Target, a surface-adhesin protein E-like domain-containing protein from Betaproteobacteria: MKKLCATLFALAATMAHAEWVKIDVKSSDQIERFIDPNRIRQSGPMNTMRRVWELSNLPTRMPNTARSIKSYIEYDCKDRRIRTIEEAFFSQHFAQGEPLAAMNQATKLGDWRDMGKGGADEMIFDRVCPSG

Starting design, a 94-residue minibinder: SKEKAARKFWNAIRDFYLELVKHIKKLDKEKIDKFLDQVLALYQKMLKEPEKGEETLKDMKDAYKEFKKSSGGLLDKAMEKLLKAMKEFIKANK

A model of the two together, with the target as the first chain:
């Protein structure tokens, strides 16, 4: 009886975490980039935008001691622009460990910026935006 | 405003980090970690004691000079932008 309850609890916890799919980008940096394809949402006027949860695993710690960044990013599929809606820093890869609350509280909704060519942003854009 | 200047300051630190990792294979990891620890301490000091901002700015320049011995000029442009953001933060907090 007690062993069955513990087993069910462990299975429920395992199935609750996000599924991160790696974006295979050839670049000079060593940042591993991921998206959660199960939580892509349409947004903006006439649903021409996409909101995507992204994860960056850092090759060395940032000055705020972060080892990963979980970001909520909005892509303007019509105008090919990108902005950061939310950003959270974590002490371990895959958004594990301690959330770095001081930096999370300082994060603000960012302005629209142009998307760089040939990088992870463009690859994610092509995956989440309609092709036409 | 003070909030806009603080965000620009953090963004410059983030941009410096992102530029640094583009060259991470060419750089000494222990010296990277040491310098990034210094950047964190100086960032926190600037936020806590902006009235000592010119001293903190000098300390950042000095820390980068030491780091530059191993990193060369690879990060000079990113450091110039970071130092400019620190100067703007000092001005906004007077």
């Amino acid at each position: 009886m007690k062993k069955l309850c513990a087993t069910l609890f462990a299975l429920a916890a395992t199935m609750a975490h996000a599924e991160w799919v790696k974006i295979d980008v050839k670049s000079s940096d060593q940042i591993e980039r991921f998206i959660d394809p199960n939580r892509i949402r349409q947004s903006g006027p006439m649903n021409t935008m996409r909101r995507v949860w992204e994860l960056s695993n850092l090759p060395t710690r940032m000055p705020n001691t972060a080892r990963s960044i979980k970001s909520y990013i909005e892509y303007d599929c019509k105008d090919r622009r990108i902005r950061t809606i939310e950003e959270a820093f974590f002490s371990q890869h895959f958004a594990q460990g301690e959330p770095l609350a001081a930096m999370n509280q300082a994060t603000k909704l960012g302005d629209w910026r142009d998307m760089g060519k040939g990088g992870a942003d463009e690859m994610i854009f092509d995956r989440v935006c309609p092709s036409g | 405003s003070k909030e806009k200047a603080a965000r620009k300051f953090w963004n410059a630190i983030r941009d410096f980090y992102l530029e640094l990792v583009k060259h991470i294979k060419k750089l000494d990891k222990e010296k990277i970690d040491k310098f990034l620890d210094q950047v964190l301490a100086l960032y926190q000091k600037m936020l806590k004691e902006p009235e000592k901002g010119e001293e903190t700015l000098k300390d950042m320049k000095d820390a980068y000079k030491e780091f530059k011995k191993s990193s060369g000029g690879l990060l000079d442009k990113a450091m110039e932008k970071l130092l400019k953001a620190m100067k703007e933060f000092i001005k906004a907090n007077k």

The site centred on the target loop from Pro59 to Asn64, with Gln30, Ile31, Met103 and the strand residues Leu58 and Glu87 around it. From the binder's first helix, Trp10, Ile13, Arg14 and Tyr17 lay against this loop, while Val21, Ile24 and Lys25 reached toward the target's Gln30 and Ile31. From the second helix, Leu36, Val39 and Leu40 gathered around the target's Pro63. Binder Arg14 and Asp37 formed salt bridges with target Glu87 and Arg61, respectively, and binder Tyr17 and Asp33 hydrogen-bonded to target Thr60.

All structures and outcomes here are model predictions, and none has been checked by experiment. Each candidate was built from, and compared with, the baseline, meaning the best design up to that point.

The first candidate, V39I, was predicted to be tolerated, scoring level with the starting design. On the binder's second helix, valine and isoleucine both rested on the target's Pro63, and the extra carbon found no new partner. Val39 was kept.

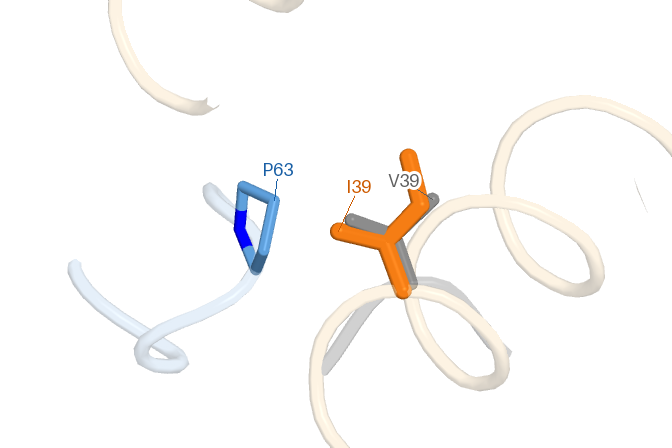
V39I beside target Pro63, with the old side chain gray, the new one orange and the target's residues blue. The close-ups each come from a single predicted structure, whose polar contacts are dashed; the text counts only contacts that most of the models share.

With V21L, K25E and Y43M together, computed binding went up. Binder Leu21 kept the valine's contacts with target Ile31 and Pro59 and added Asp29, while Glu25 lay against target Ser28 where the lysine had met Gln30. On the second helix, Met43 packed against target Met103, which the tyrosine had only grazed. Binder Leu47 also reached Met103, and binder Ile24 traded target Thr60 for Asp29. Better nonpolar packing in both areas may explain the gain, though no single mutation could be credited. All three entered the baseline.

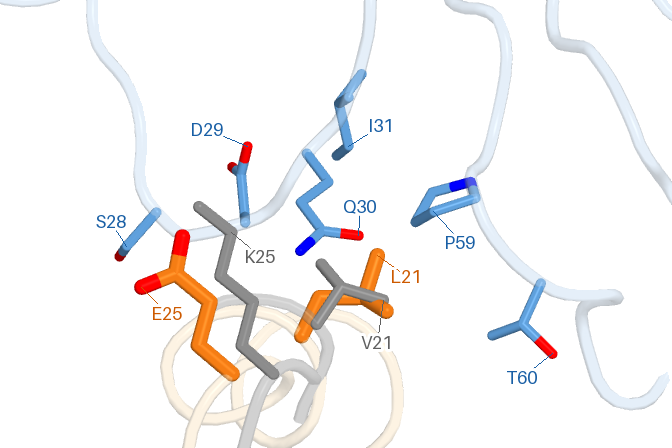
V21L and K25E with target Ser28 to Ile31, Pro59 and Thr60.

The pair L40F and M43Y scored below this baseline and was dropped. Binder Phe40 stayed on target Pro63 but exchanged Thr65 for Asn64, and the restored Tyr43 made no lasting contact. Binder Leu47 lost target Met103, and binder Trp10 lost target Phe89. Two stiff rings may have fitted this surface less well than the flexible side chains they replaced.

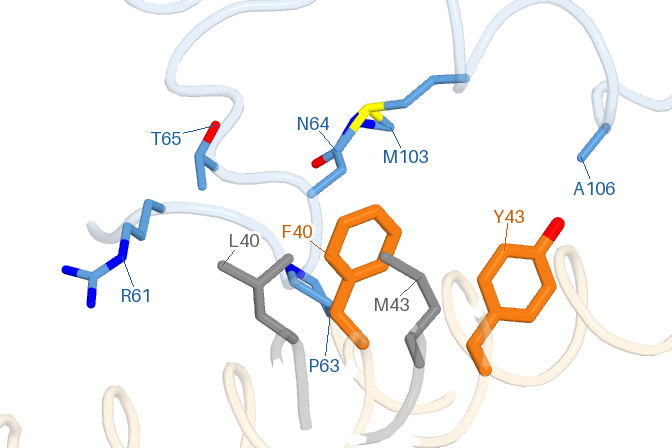
L40F and M43Y near target Pro63, Asn64, Thr65 and Met103.

Combining Y17L, E25L and L36P sent computed binding sharply down, leaving no reliable model of the complex. Binder Tyr17 had contacted target Leu58 and Thr60 through Pro63, with a hydrogen bond to the Thr60 backbone that leucine's side chain cannot make. Binder Glu25 had touched target Ser28. Binder Leu36 had only brushed the loop, but proline there could have disrupted the second helix. The causes could not be separated in this candidate.

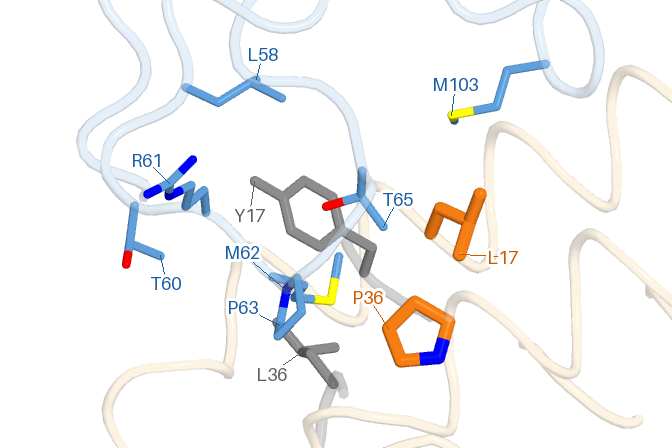
Y17L and L36P with target Leu58 and Thr60 to Pro63.

L18I with L21I was predicted to be damaging. Binder residue 18 still only skimmed target Ile31, and Ile21 had the same partners as leucine: target Asp29, Ile31 and Pro59. Elsewhere, binder Asp33 lost its hydrogen bond to target Thr60, and binder Glu25 left target Ser28 to hydrogen-bond with Gln30. Isoleucine branches close to the backbone, which may have shifted how the helix sat. Both leucines stayed.

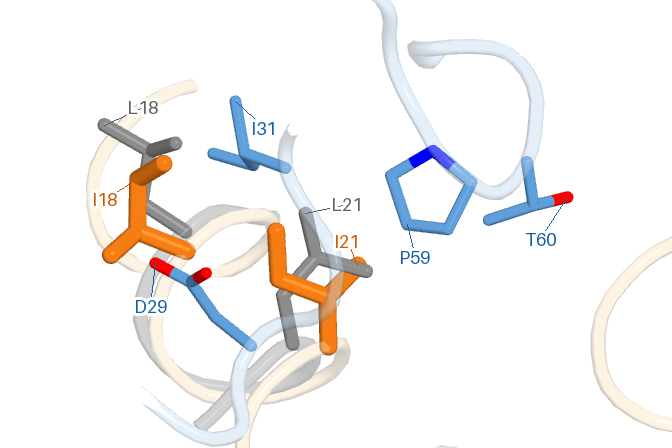
L21I and L18I with target Asp29, Ile31, Pro59 and Thr60.

On its own, Y17Q scored far below the baseline, and the binder could not be placed with confidence. Glutamine can form hydrogen bonds, but it is shorter than tyrosine and lacks the broad ring that had lain against target Leu58, Met62 and Pro63. A polar group alone was apparently insufficient.

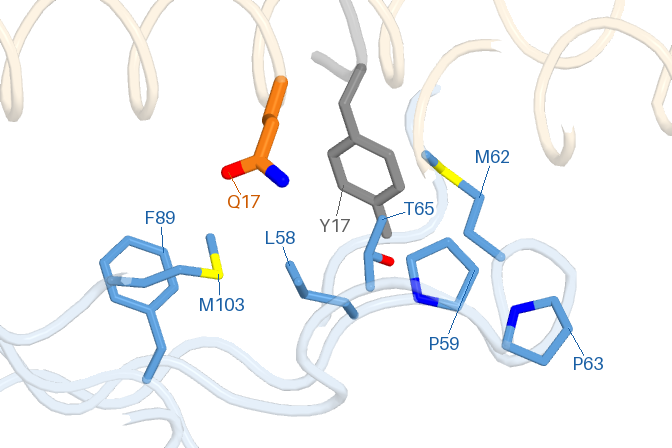
Y17Q among target Leu58, Pro59, Met62 and Pro63.

Computed binding fell steeply for L21S, E25R and L36E, with no dependable bound structure. Serine removed most of the nonpolar surface that binder Leu21 had offered target Ile31 and Pro59. Arginine reversed the charge next to target Ser28, and glutamate put a charge near target Pro63. Any of these could have contributed.

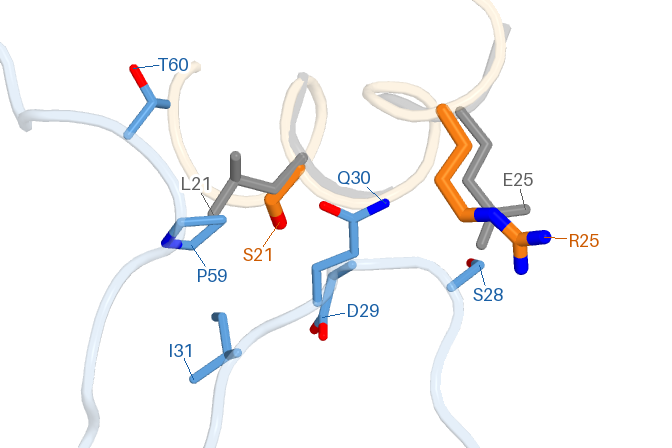
L21S and E25R laid onto the earlier design's pose, with target Ser28 to Ile31 and Pro59.

The single mutation Y17F was predicted to be severely damaging, and the binder's placement became uncertain. Phenylalanine keeps the ring and lacks only the hydroxyl. This suggested that the hydrogen bond from binder Tyr17 to the target's Thr60 backbone mattered greatly, perhaps by fixing the ring's position against the loop.

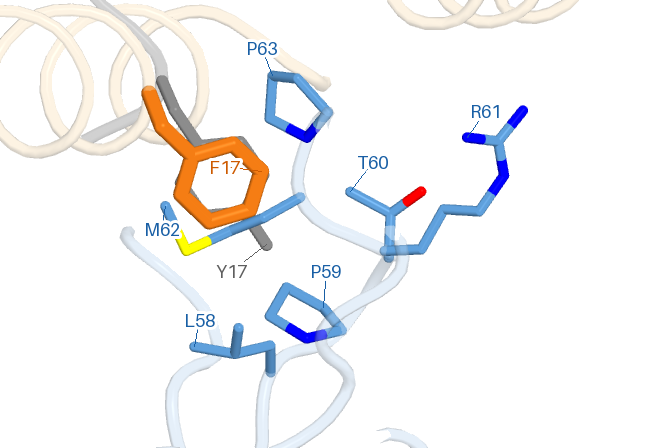
Y17F against the target stretch from Leu58 to Pro63.

Y17F paired with L21V also scored far below the baseline, without a credible docked arrangement. Valine at binder position 21 had earlier reached target Ile31 and Pro59 but not Asp29. Since Y17F alone caused a drop of this kind, little could be learned about the valine.

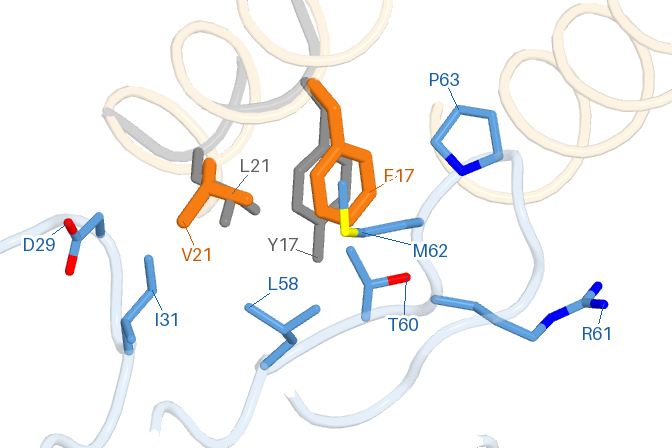
Y17F and L21V laid onto the earlier design's pose, with target Asp29, Ile31, Leu58 and Thr60 to Pro63.

For I24F and L36M, computed binding went down. Binder Phe24 kept target Gln30 and Pro59 but swapped Asp29 for Thr60, while Met36 packed on target Pro63 more closely than leucine had. Binder Glu25 again moved from target Ser28 to a hydrogen bond with Gln30. The contacts did not clearly explain the decline, and neither mutation was kept.

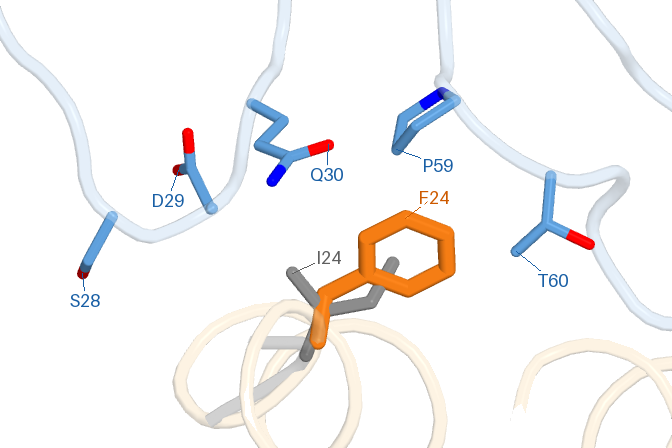
I24F with target Ser28, Asp29, Gln30, Pro59 and Thr60.

L21Y brought a large fall in computed binding and gave no trustworthy complex. Binder Leu21 had sat among target Asp29, Ile31 and Pro59, at the meeting of two loops. Tyrosine's long, rigid side chain was probably too large for that space.

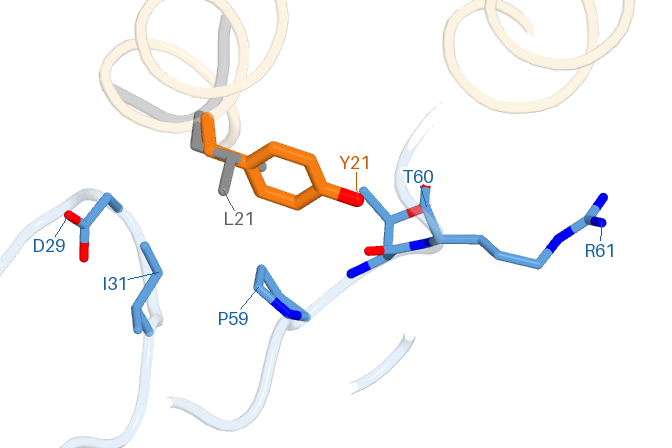
L21Y laid onto the earlier design's pose, with target Asp29, Ile31 and Pro59 to Arg61.

The candidate carrying N11L, R14F and D33Y scored far below the baseline, its bound position unresolved. Binder Asn11 had lightly touched target Ala106 and Thr107. Binder Arg14 had packed on target Met62 and formed the salt bridge with Glu87, and binder Asp33 had hydrogen-bonded to target Thr60. Replacing both charged partners with rings was a plausible cause, though neither change was tried alone.

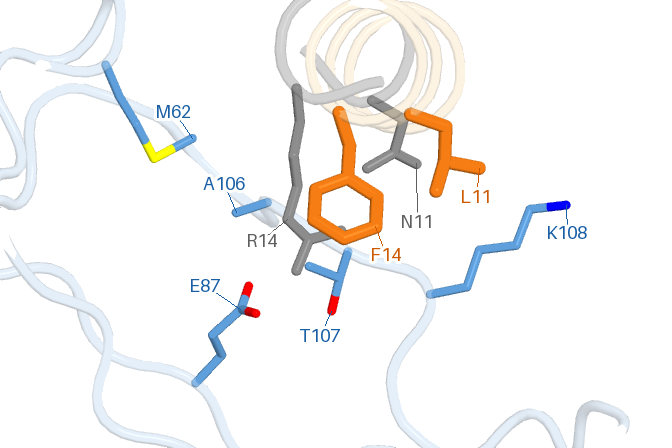
R14F and N11L laid onto the earlier design's pose, with target Met62, Glu87 and Ala106 to Lys108.

Together, I24K and L36E were predicted to be strongly damaging, and no convincing complex emerged. Binder Ile24 had packed against target Asp29, Gln30 and Pro59, and Leu36 had sat at the edge of target Thr60, Arg61 and Pro63. Both mutations brought charge near a proline ring, where shedding water would probably be costly.

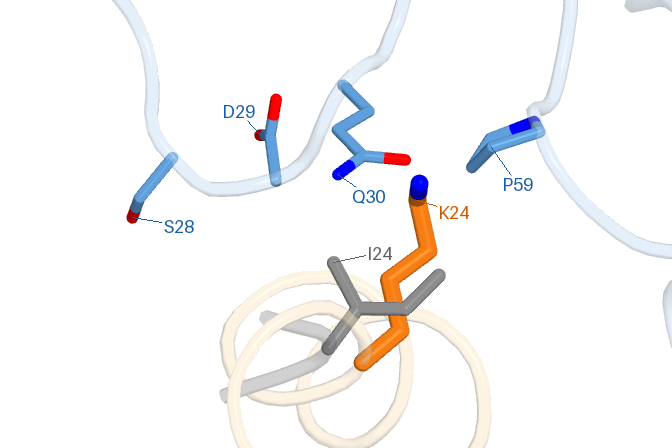
I24K laid onto the earlier design's pose, with target Ser28, Asp29, Gln30 and Pro59.

With Y17L, L40S and M43Y, computed binding dropped heavily and the binder had no well-defined position. The mutations replaced binder Tyr17 on the central loop, Leu40 on target Pro63 and Thr65, and Met43 on target Met103. Given the earlier results, losing Tyr17 could have been enough, so the effect of Ser40 remained unknown.

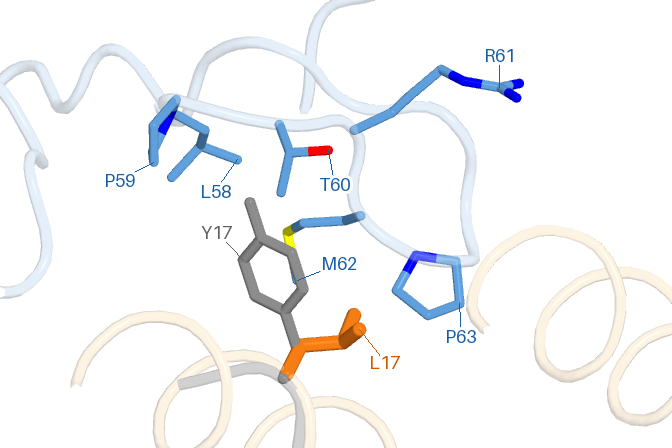
Y17L laid onto the earlier design's pose, with target Leu58 to Pro63.

L18F was predicted to be advantageous. Where leucine had hardly reached target Ile31, binder Phe18 packed against both Ile31 and Met62. The ring apparently filled spare room on a hydrophobic patch, outweighing the loss of binder Leu47's contact with target Met103. This candidate became the baseline.

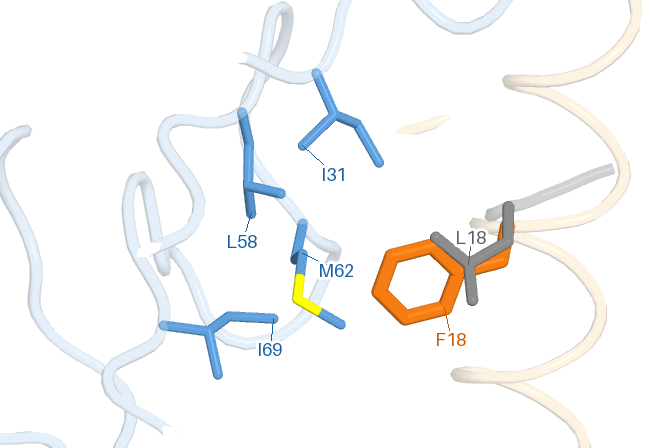
L18F with target Ile31, Leu58, Met62 and Ile69.

Y17L alone scored far below the new baseline, again without a reliable complex. Leucine is hydrophobic, but has neither the flat ring that had spread across the target loop nor the hydroxyl for its Thr60 backbone. The neighbouring binder Phe18 did not compensate.

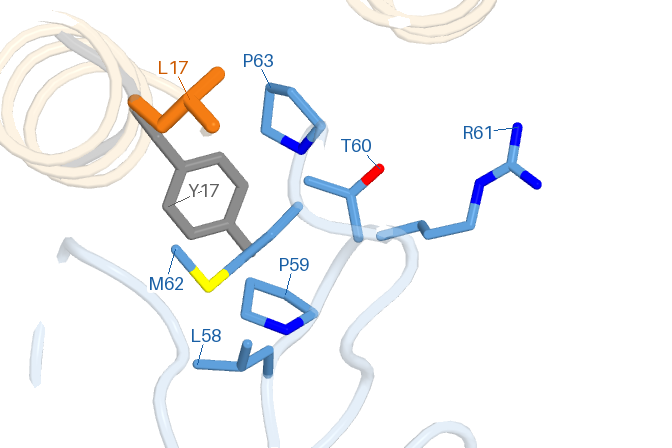
Y17L laid onto the earlier design's pose, beside target Leu58 to Pro63.

Computed binding went far down with L21F, and the docking became uncertain. Since phenylalanine fared like tyrosine, ring bulk seemed a likelier problem than the hydroxyl. The space among target Asp29, Ile31 and Pro59 appeared to suit a smaller, aliphatic side chain.

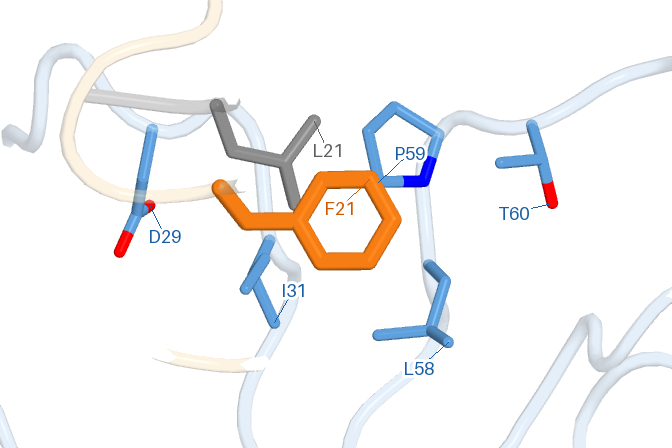
L21F laid out with target Asp29, Ile31, Leu58, Pro59 and Thr60.

The combination of K4E and L40G raised computed binding by a large margin. Binder residue 4 made no persistent target contact as either lysine or glutamate. Gly40 only grazed target Pro63, giving up leucine's packing on Pro63 and Thr65, while binder Met43 gained target Asn64. Removing bulk may have let the second helix settle against the loop, but the contacts explained little of so large a gain, and the charge change at position 4 could have contributed. Both mutations joined the baseline.

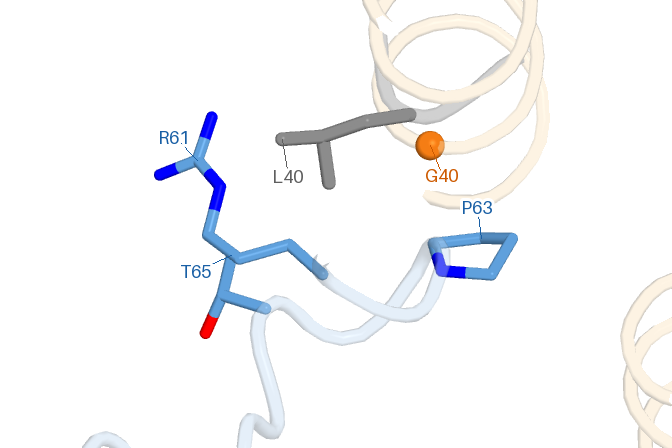
L40G with target Arg61, Pro63 and Thr65.

K8N with H23Y left computed binding essentially unchanged. Neither of these first-helix positions held a steady contact with the target before or after mutation, which fitted the neutral result. The baseline was retained.

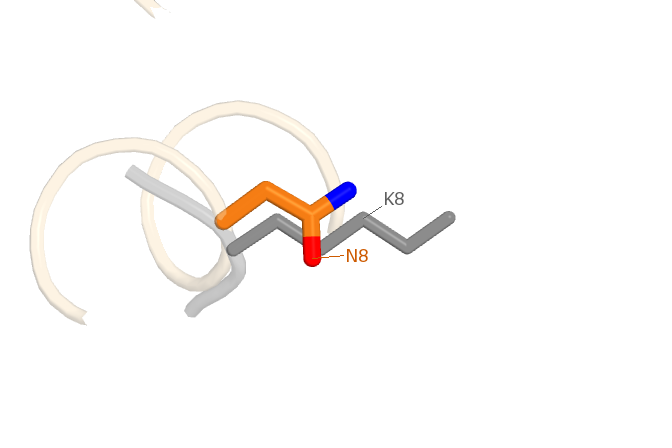
K8N, with no target residue close enough to be drawn.

The best design carried K4E, L18F, V21L, K25E, L40G and Y43M: SKEEAARKFWNAIRDFYFELLKHIEKLDKEKIDKFLDQVGALMQKMLKEPEKGEETLKDMKDAYKEFKKSSGGLLDKAMEKLLKAMKEFIKANK

It scored far above the starting design, with a confidently predicted interface. In this model, binder Phe18 lay on target Ile31 and Ile69, and Met43 on target Asn64. Binder Trp10 contacted target Met62, Asn64, Phe89 and Met103, and binder Arg7 and Asn11 touched target Thr107.

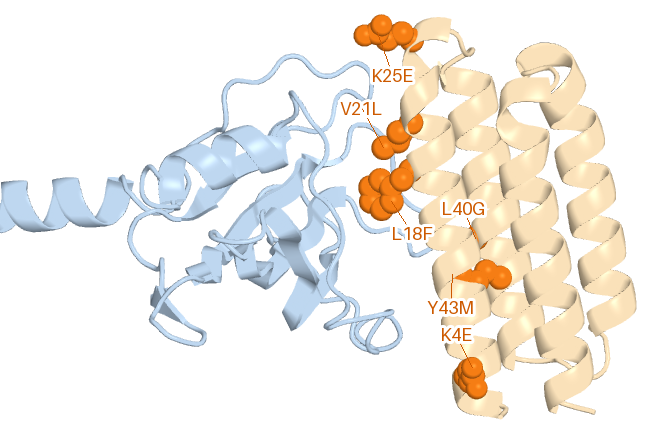
The whole final complex, with the target pale blue, the binder pale orange and the side chains that differ from the start as orange spheres.

Overall, the predictions favored a binder anchored by tyrosine at position 17, with its ring across the target's Leu58 to Pro63 stretch and its hydroxyl available to the Thr60 backbone. Phenylalanine, leucine and glutamine were all poor substitutes. Near target Ile31, they favored an aromatic ring at binder position 18 but a medium aliphatic side chain at 21, where leucine did best and rings were strongly disfavored. Around target Pro63, valine or isoleucine served at binder position 39. Glycine at 40 and methionine at 43 were favored only in combination with other mutations, as were glutamates at 4 and 25.

The models also supported keeping binder Ile24 and Leu36 nonpolar, and preserving Arg14 for target Glu87 and Asp33 for target Thr60, although that evidence came from combined mutations. Binder Trp10, Ile13 and the Asp37 salt bridge to target Arg61 persisted but were never varied. The changes to avoid, by these predictions, were any replacement of Tyr17, a ring at 21 and, less certainly, paired rings at 40 and 43, new charges at 24 and 36, or proline within the second helix.